Side-chain swaps in a minibinder against acyl-CoA thioester hydrolase

The target was acyl-CoA thioester hydrolase, with this sequence: MTGSMTEEFGVQGEWTLAKRHTIRWAECDLYGHVNHAAYLIMFEDMRIEHWASLGQVLRADAPGPVVAKLEARYVRAIGFQEEVLLTLRCPSLRRTSYVHDYAVWKNGLVFECQALLVCVKDGVSTPIPDEARRLMVERDGARQA

The starting minibinder had this sequence: SKEIKPFTRESLYAAYQEVIDEAKEKTKENGGKPSEVSRRFYLYDKNGKLLSVLDIRVELVSY

The two are predicted to dock like this:
Amino acid sequence: MTGSMTEEFGVQGEWTLAKRHTIRWAECDLYGHVNHAAYLIMFEDMRIEHWASLGQVLRADAPGPVVAKLEARYVRAIGFQEEVLLTLRCPSLRRTSYVHDYAVWKNGLVFECQALLVCVKDGVSTPIPDEARRLMVERDGARQA
Amino acid sequence: SKEIKPFTRESLYAAYQEVIDEAKEKTKENGGKPSEVSRRFYLYDKNGKLLSVLDIRVELVSY
């Protein structure tokens, strides 16, 4: 994430992934305000992009993330066609689980969410793959809890 | 807590909306103050097998 994005959107803190997003009509209620559930949906792709960036694949025969907990905080309303910044970071991990912080920015914080992700294979929690764990620690700065 | 049978993308999004709507109702009842709602969902496949548990907490920080 560049310093110009930080200034443009009023970003606070440091983030691993950042993506410009223009609010689509499909993400809004009939009054043109972003539907609160849409914020949670916006990060589904970024969650998978992060997993892929850790050298992992999303396949039935491979470990993959499943959301076990979401803690969402809706700070300020925004509307149709506004451009925002979506940010993601991985601040911590354990043996079979890890944490994502998600945030939406426009002139400061609009929305934030913390997700607990469990690594699952064949319906059973499994250790985070070694390569993913290494990159979470070394690249993303995740703390081992 | 609630049960989702069957778990689909549509029923998941409906679960998000349900928790959000409850939080909005609380904020309305409290004169616009911040509200918080937590709900646990048990996610089942079409055959009734438990697939997963999902905890959702929503906080509305309004006026």

All structures and binding outcomes described here were predicted by computer, and none was measured.

The first variant carried L60K, in the binder's second strand, and was predicted to be a much weaker binder than the starting design, which served as the reference. Leu60 had rested against the target's Tyr74, whereas lysine found no lasting contact with the target. The binder's neighbouring Val61 also shifted its packing from the target's Arg73 to Tyr74. A leucine can cover an aromatic ring with nonpolar surface, and a lysine, with its charged tip drawn toward water, was probably a poor substitute. Leu60 was kept.

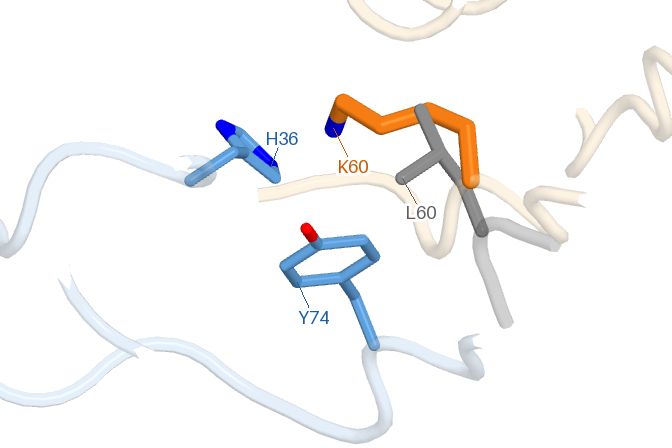
The L60K swap, with the old side chain in gray, the new one in orange, and the target's His36 and Tyr74 in blue. Only one of the repeated predictions is pictured each time, with dashes for its possible hydrogen bonds; the text goes by what most predictions agree on, which may be fewer bonds.

With R9H, in the binder's first helix, predicted binding stayed level. Arg9 had formed a salt bridge with the target's Glu44, and histidine lay against the same glutamate and hydrogen-bonded to it. Along the helix, the binder's Leu12, Tyr13 and Tyr16 gained contacts with the target's Val67, Leu40 and Ala37, respectively. These interactions may have made up for the lost charge pair, but with no clear gain the reference was unchanged.

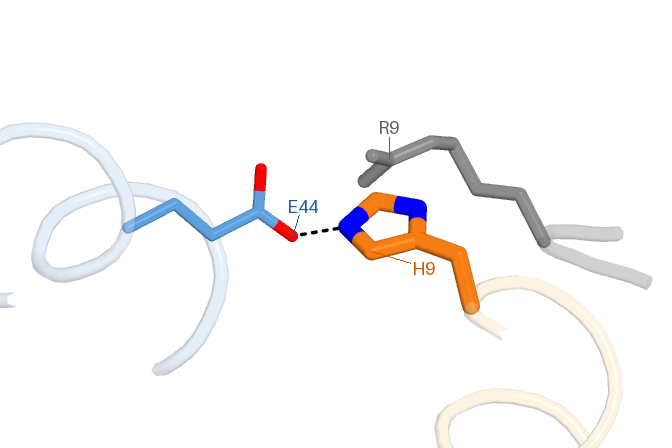
The R9H swap beside the target's Glu44.

For the R57W variant, altered in the second strand, the computed affinity declined. Arg57 had made backbone hydrogen bonds with the target's Leu70 and Ala72, pairing the binder's strand with a target strand, and had lain alongside the target's Glu71. Tryptophan preserved all of this and added some packing with Ala72. The likely cost was placing a bulky neutral ring where a flexible, positively charged chain had sat next to an acidic residue. The swap was dropped.

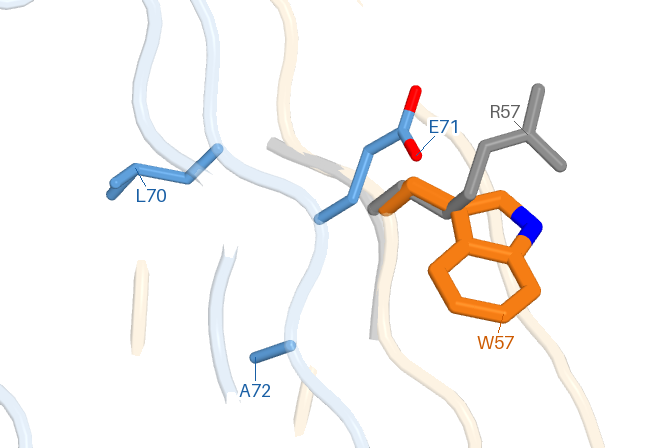
The R57W swap with the target's Leu70, Glu71 and Ala72.

The L54P variant, changed earlier in the same strand, was modelled as a far weaker binder than the reference. Leu54 had touched the target's Val67 and Ala68, but proline reached only Ala68, and the binder's adjacent Asp55 lost its backbone hydrogen bond to that alanine. Proline restricts the backbone and fits poorly in most strands, so it probably disturbed this end of the pairing. New contacts from the binder's first helix did not compensate, and Leu54 stayed.

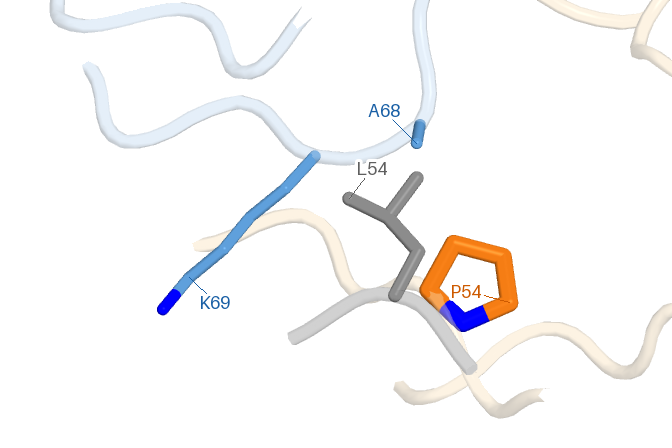
The L54P swap near the target's Ala68 and Lys69, with the old binder superimposed on the new pose.

Given R57K, in the second strand, predicted binding rose. Lysine made the same backbone hydrogen bonds with the target's Leu70 and Ala72 as arginine had, and likewise lay against Glu71, so the contacts did not explain the gain. Taken with the tryptophan result, it suggested that a slim, positively charged side chain suited this site better than a broad, flat one. The R57K variant became the reference.

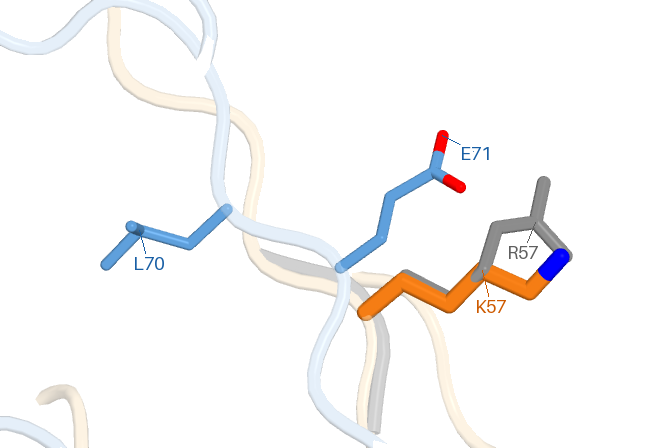
The R57K swap beside the target's Leu70 and Glu71.

For the I20A variant, altered in the first helix, the modelled affinity declined sharply. In the reference, Ile20 reached both His36 and Ala37 on a target helix, while alanine reached only His36. The binder's Tyr16 gained contacts with those same residues and lost the target's Leu70, and the salt bridge from the binder's Glu59 to the target's Arg73 disappeared. Removing the branched side chain plausibly left a gap that the interface could not fill without losses elsewhere. Ile20 was retained.

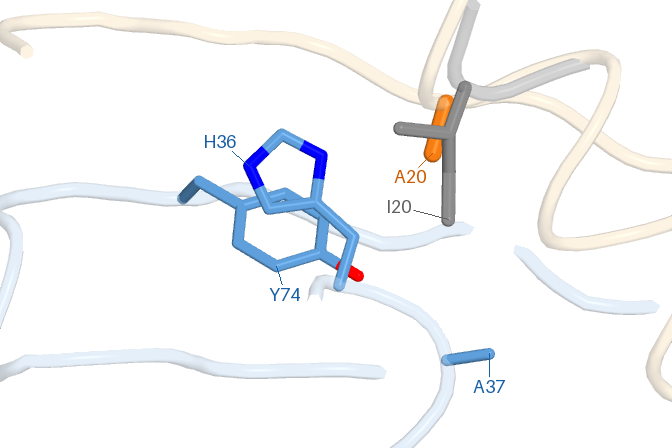
The I20A swap with the target's His36, Ala37 and Tyr74.

The S62M variant, changed in the binder's C-terminal loop, was predicted to bind about as well as the reference. Ser62 had only grazed the target's Tyr74 and Val75. The longer methionine also brushed Arg76, but settled firmly against none of them. A hydrophobic side chain helps mainly when it is buried, and this position seemed too peripheral for that. The swap was not adopted.

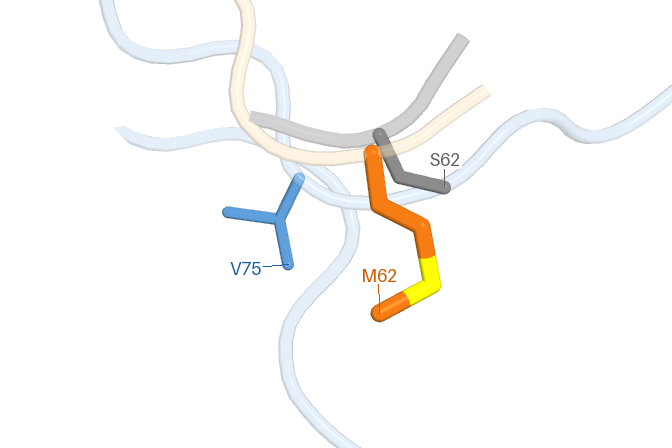
The S62M swap near the target's Val75.

With L54Y, in the second strand, computed binding dropped. Tyrosine met the target's Val67 and Ala68, just as leucine had. The differences appeared at the binder's Tyr16, which lost the target's Leu70 while gaining contacts with Ala37 and Ala72 and a hydrogen bond to Tyr74. The larger ring at position 54 may have changed how the binder sat on the target, although the contacts gave no clear cause. The reference kept its leucine.

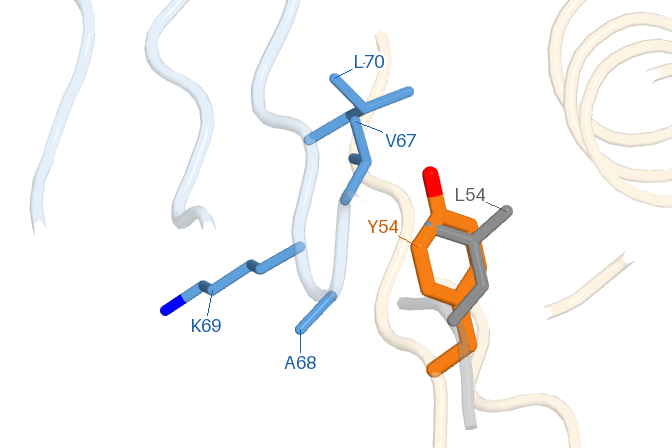
The L54Y swap with the target's Val67, Ala68, Lys69 and Leu70.

For the V61W variant, altered in the loop just after the second strand, the predicted affinity declined. Val61 had nestled against the target's Arg73 and Tyr74 and made a backbone hydrogen bond with the tyrosine. Tryptophan held that bond and the Arg73 contact, but leaned on Val75 in place of Tyr74. The compact valine apparently fitted the end of the paired strands better than a large indole ring did, and it was kept.

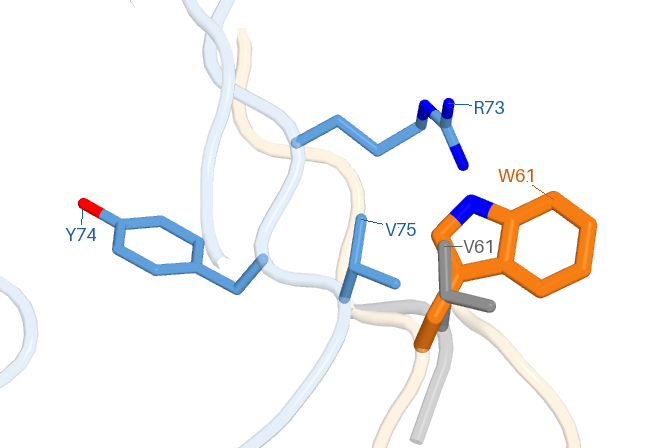
The V61W swap with the target's Arg73, Tyr74 and Val75.

The E59V variant, changed in the second strand, was modelled as roughly equivalent to the reference in binding. Valine preserved the backbone hydrogen bonds with the target's Ala72 and Tyr74 and still touched Arg73, but could not form the glutamate's salt bridge to it. Meanwhile the binder's Lys57 gained a salt bridge with the target's Glu71. Either one charge pair replaced the other, or the backbone pairing mattered more here than the side chain. Glu59 remained.

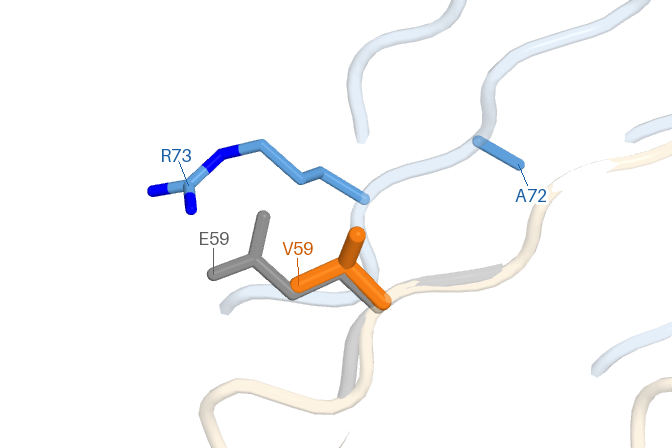
The E59V swap beside the target's Ala72 and Arg73.

Given I56E, also in the second strand, predicted binding dropped steeply. Both isoleucine and glutamate made only glancing contact with the target's Leu70, so direct contacts explained little. Elsewhere, the binder's Glu59 lost its salt bridge with the target's Arg73, and the binder's Ile20 gained contact with the target's Tyr74. Because side chains alternate along a strand, Ile56 should have shared a face with the binder's Leu54, Val58 and Leu60. A charge within that nonpolar row may have unsettled the binder's own packing, and the swap was discarded.

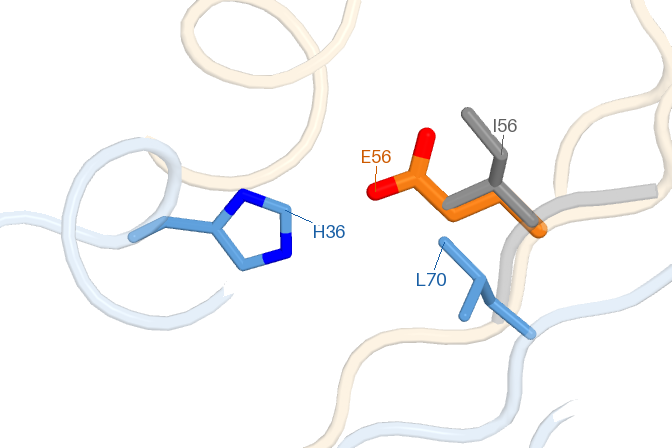
The I56E swap with the target's His36 and Leu70.

For the Y13L variant, altered in the first helix, the computed affinity improved. Tyr13 had lain against the target's Ile41 and Glu44 and hydrogen-bonded to the glutamate, whereas leucine touched only Ile41. The new contacts came at the binder's N-terminus, where Lys2 formed backbone hydrogen bonds with the target's Ser125 and Ile4 met the target's Val118. The smaller side chain may have preserved the useful hydrophobic contact while letting the binder settle with its tail closer to the target. This variant, carrying both R57K and Y13L, became the reference.

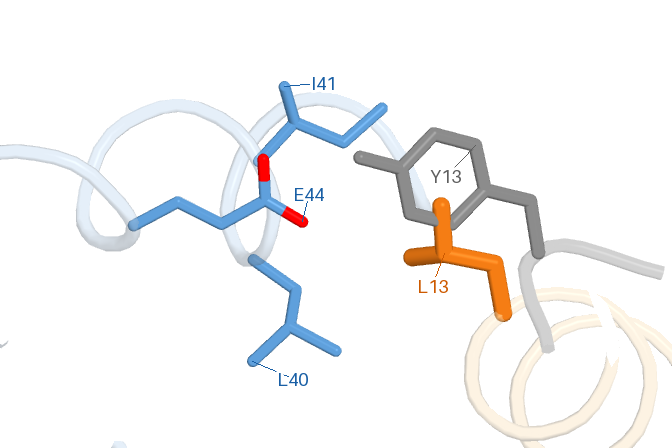
The Y13L swap with the target's Leu40, Ile41 and Glu44.

With D21E, further along the first helix, modelled binding stayed level. Neither aspartate nor glutamate made any persistent contact with the target. The swap conserved the negative charge and added only a methylene group outside the interface, which presumably explained why it mattered so little. The reference was unchanged.

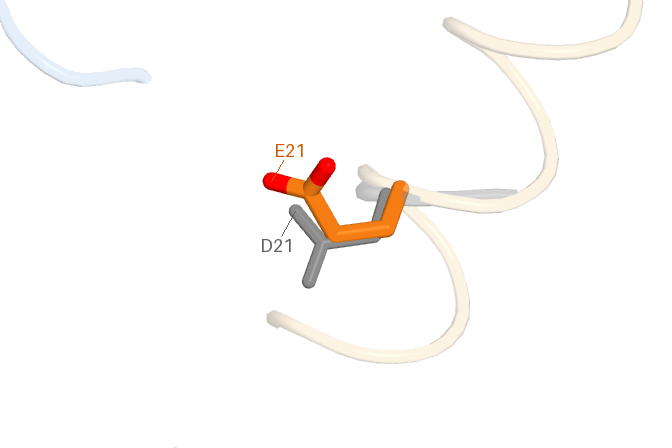
The D21E swap, with no target residue near enough to be shown.

The V61Y variant, changed in the C-terminal loop, was predicted to be a much weaker binder than the reference. Tyrosine kept the backbone hydrogen bond with the target's Tyr74 and the contact with Arg73 but, like tryptophan, gave up valine's packing against Tyr74. The binder's Leu60 gained contact with the target's His36, while the binder's Lys2 and Ile4 let go of the target's Ser125 and Val118, respectively. An aromatic ring here seemed to shift the binder enough to affect its N-terminal tail. Val61 stayed.

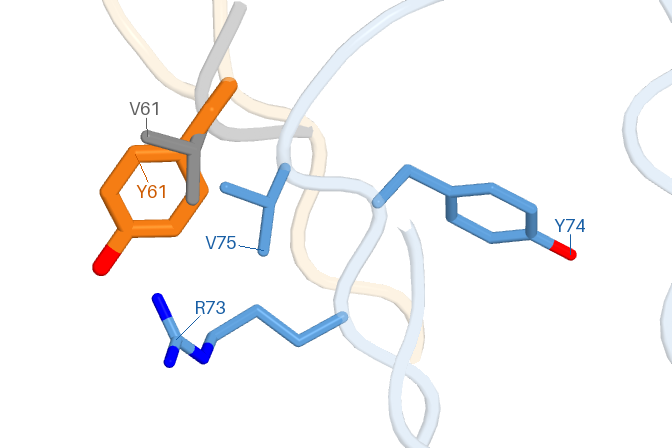
The V61Y swap with the target's Arg73, Tyr74 and Val75.

When L54Y was made in the reference that now carried Leu13, the predicted affinity declined sharply. Tyrosine retained leucine's contacts with the target's Val67 and Ala68 and also reached Leu70. However, the binder's Lys2 lost its hydrogen bonds to the target's Ser125, and Ile4 came away from the target's Val118. Tyrosine had now fared worse in both backgrounds, which suggested that it was too bulky for the site even when it touched more of the target. It was again set aside.

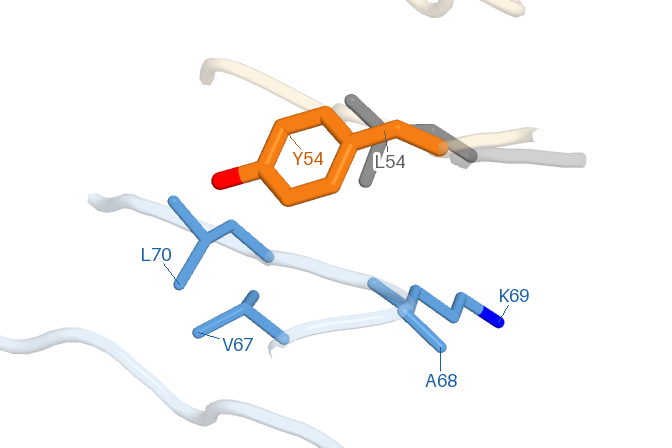
The L54Y swap alongside the target's Val67, Ala68, Lys69 and Leu70.

The I4H variant, changed in the N-terminal loop, was computed to bind about as well as the reference. Ile4 had contacted the target's Val118, Val120 and Ser125 and made a backbone hydrogen bond with Gly123. Histidine kept that bond and both valines, exchanging Ser125 for the target's Val66. Its ring evidently could cover this valine-rich patch about as well as an aliphatic chain, but with no clear advantage Ile4 was retained.

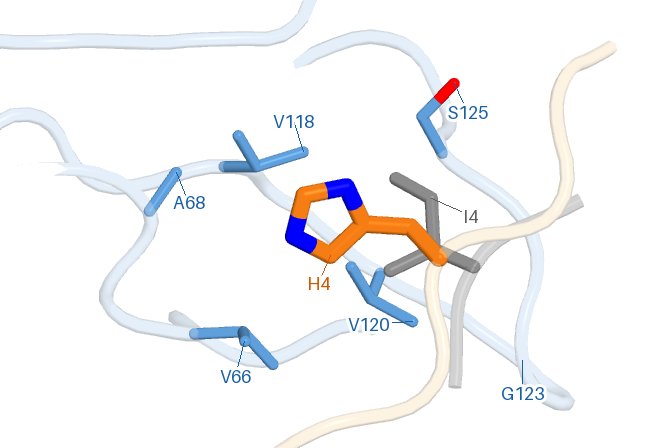
The I4H swap among the target's Val66, Ala68, Val118, Val120, Gly123 and Ser125.

With V61W, this time in the Leu13 background, modelled binding dropped steeply. As before, tryptophan kept the backbone hydrogen bond with the target's Tyr74 but lay against Arg73 and Val75, where valine had lain against Arg73 and Tyr74. Now the binder also lost the links from its Lys2 and Ile4 to the target's Ser125 and Val118. The penalty may have been larger than before because this reference had those tail contacts to lose. The swap was rejected.

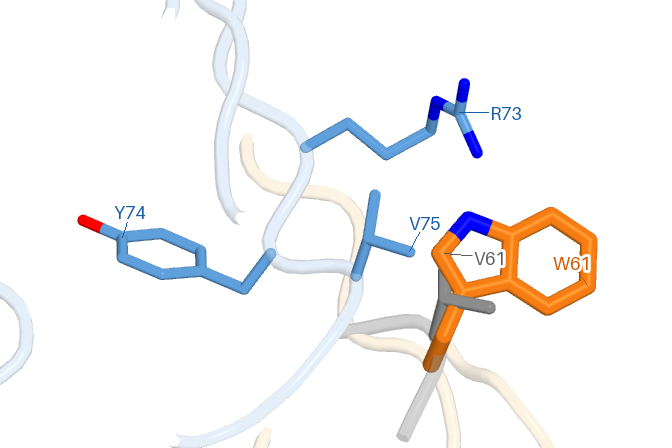
The V61W swap beside the target's Arg73, Tyr74 and Val75.

For the L13K variant, altered in the first helix, the predicted affinity declined greatly. Leu13 had rested on the target's Ile41, whereas lysine touched Ala37 instead and formed no salt bridge with the nearby Glu44. The binder's Lys2 and Ile4 again parted from the target's Ser125 and Val118. Both tyrosine and leucine had covered Ile41, so the position appeared to need that nonpolar contact more than a charge complementary to Glu44. Leu13 was kept.

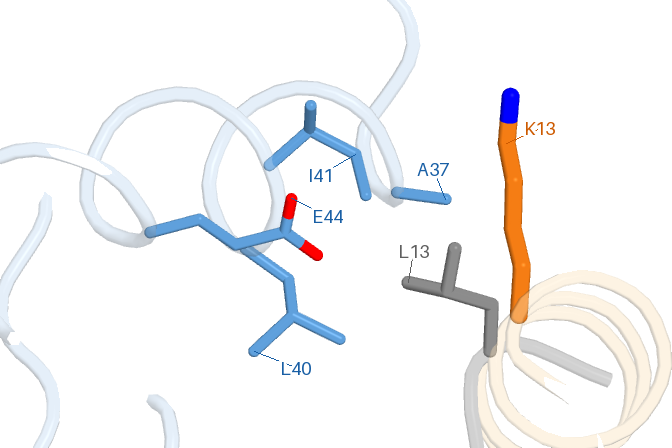
The L13K swap with the target's Ala37, Leu40, Ile41 and Glu44.

The best design overall thus carried Y13L and R57K. It was predicted to bind far better than the starting design, and its interface was modelled with confidence. Its sequence was: SKEIKPFTRESLLAAYQEVIDEAKEKTKENGGKPSEVSRRFYLYDKNGKLLSVLDIKVELVSY

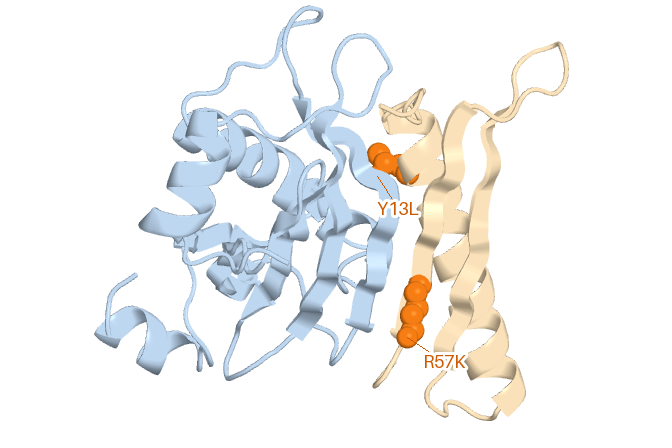
The whole final complex, with the target in pale blue, the binder in pale orange, and the side chains changed by Y13L and R57K as orange spheres.

Against this target, the predictions favored a binder strand paired with the target's Ala68 to Tyr74, through backbone hydrogen bonds from binder positions 55, 57, 59 and 61. Along this stretch of the binder they favored aliphatic side chains, namely Leu54, Ile56, Leu60 and the compact Val61. Lysine did best of the residues tried at position 57, beside the target's Glu71, while position 59 accepted either glutamate or valine.

On the binder's helix, the predictions favored leucine at position 13 against the target's Ile41, the bulk of isoleucine at position 20 against the target's His36 and Ala37, and either arginine or histidine at position 9 as a partner for the target's Glu44. The binder's Tyr16 spanned the target's helix and strand, although no swap tested it. The better designs also held the binder's tail against the target's Val118 and Ser125, with isoleucine or histidine at position 4. The changes to avoid, by these predictions, were proline at position 54, large aromatic rings at 54, 57 and 61, truncation to alanine at 20, and charged side chains at 13, 56 and 60.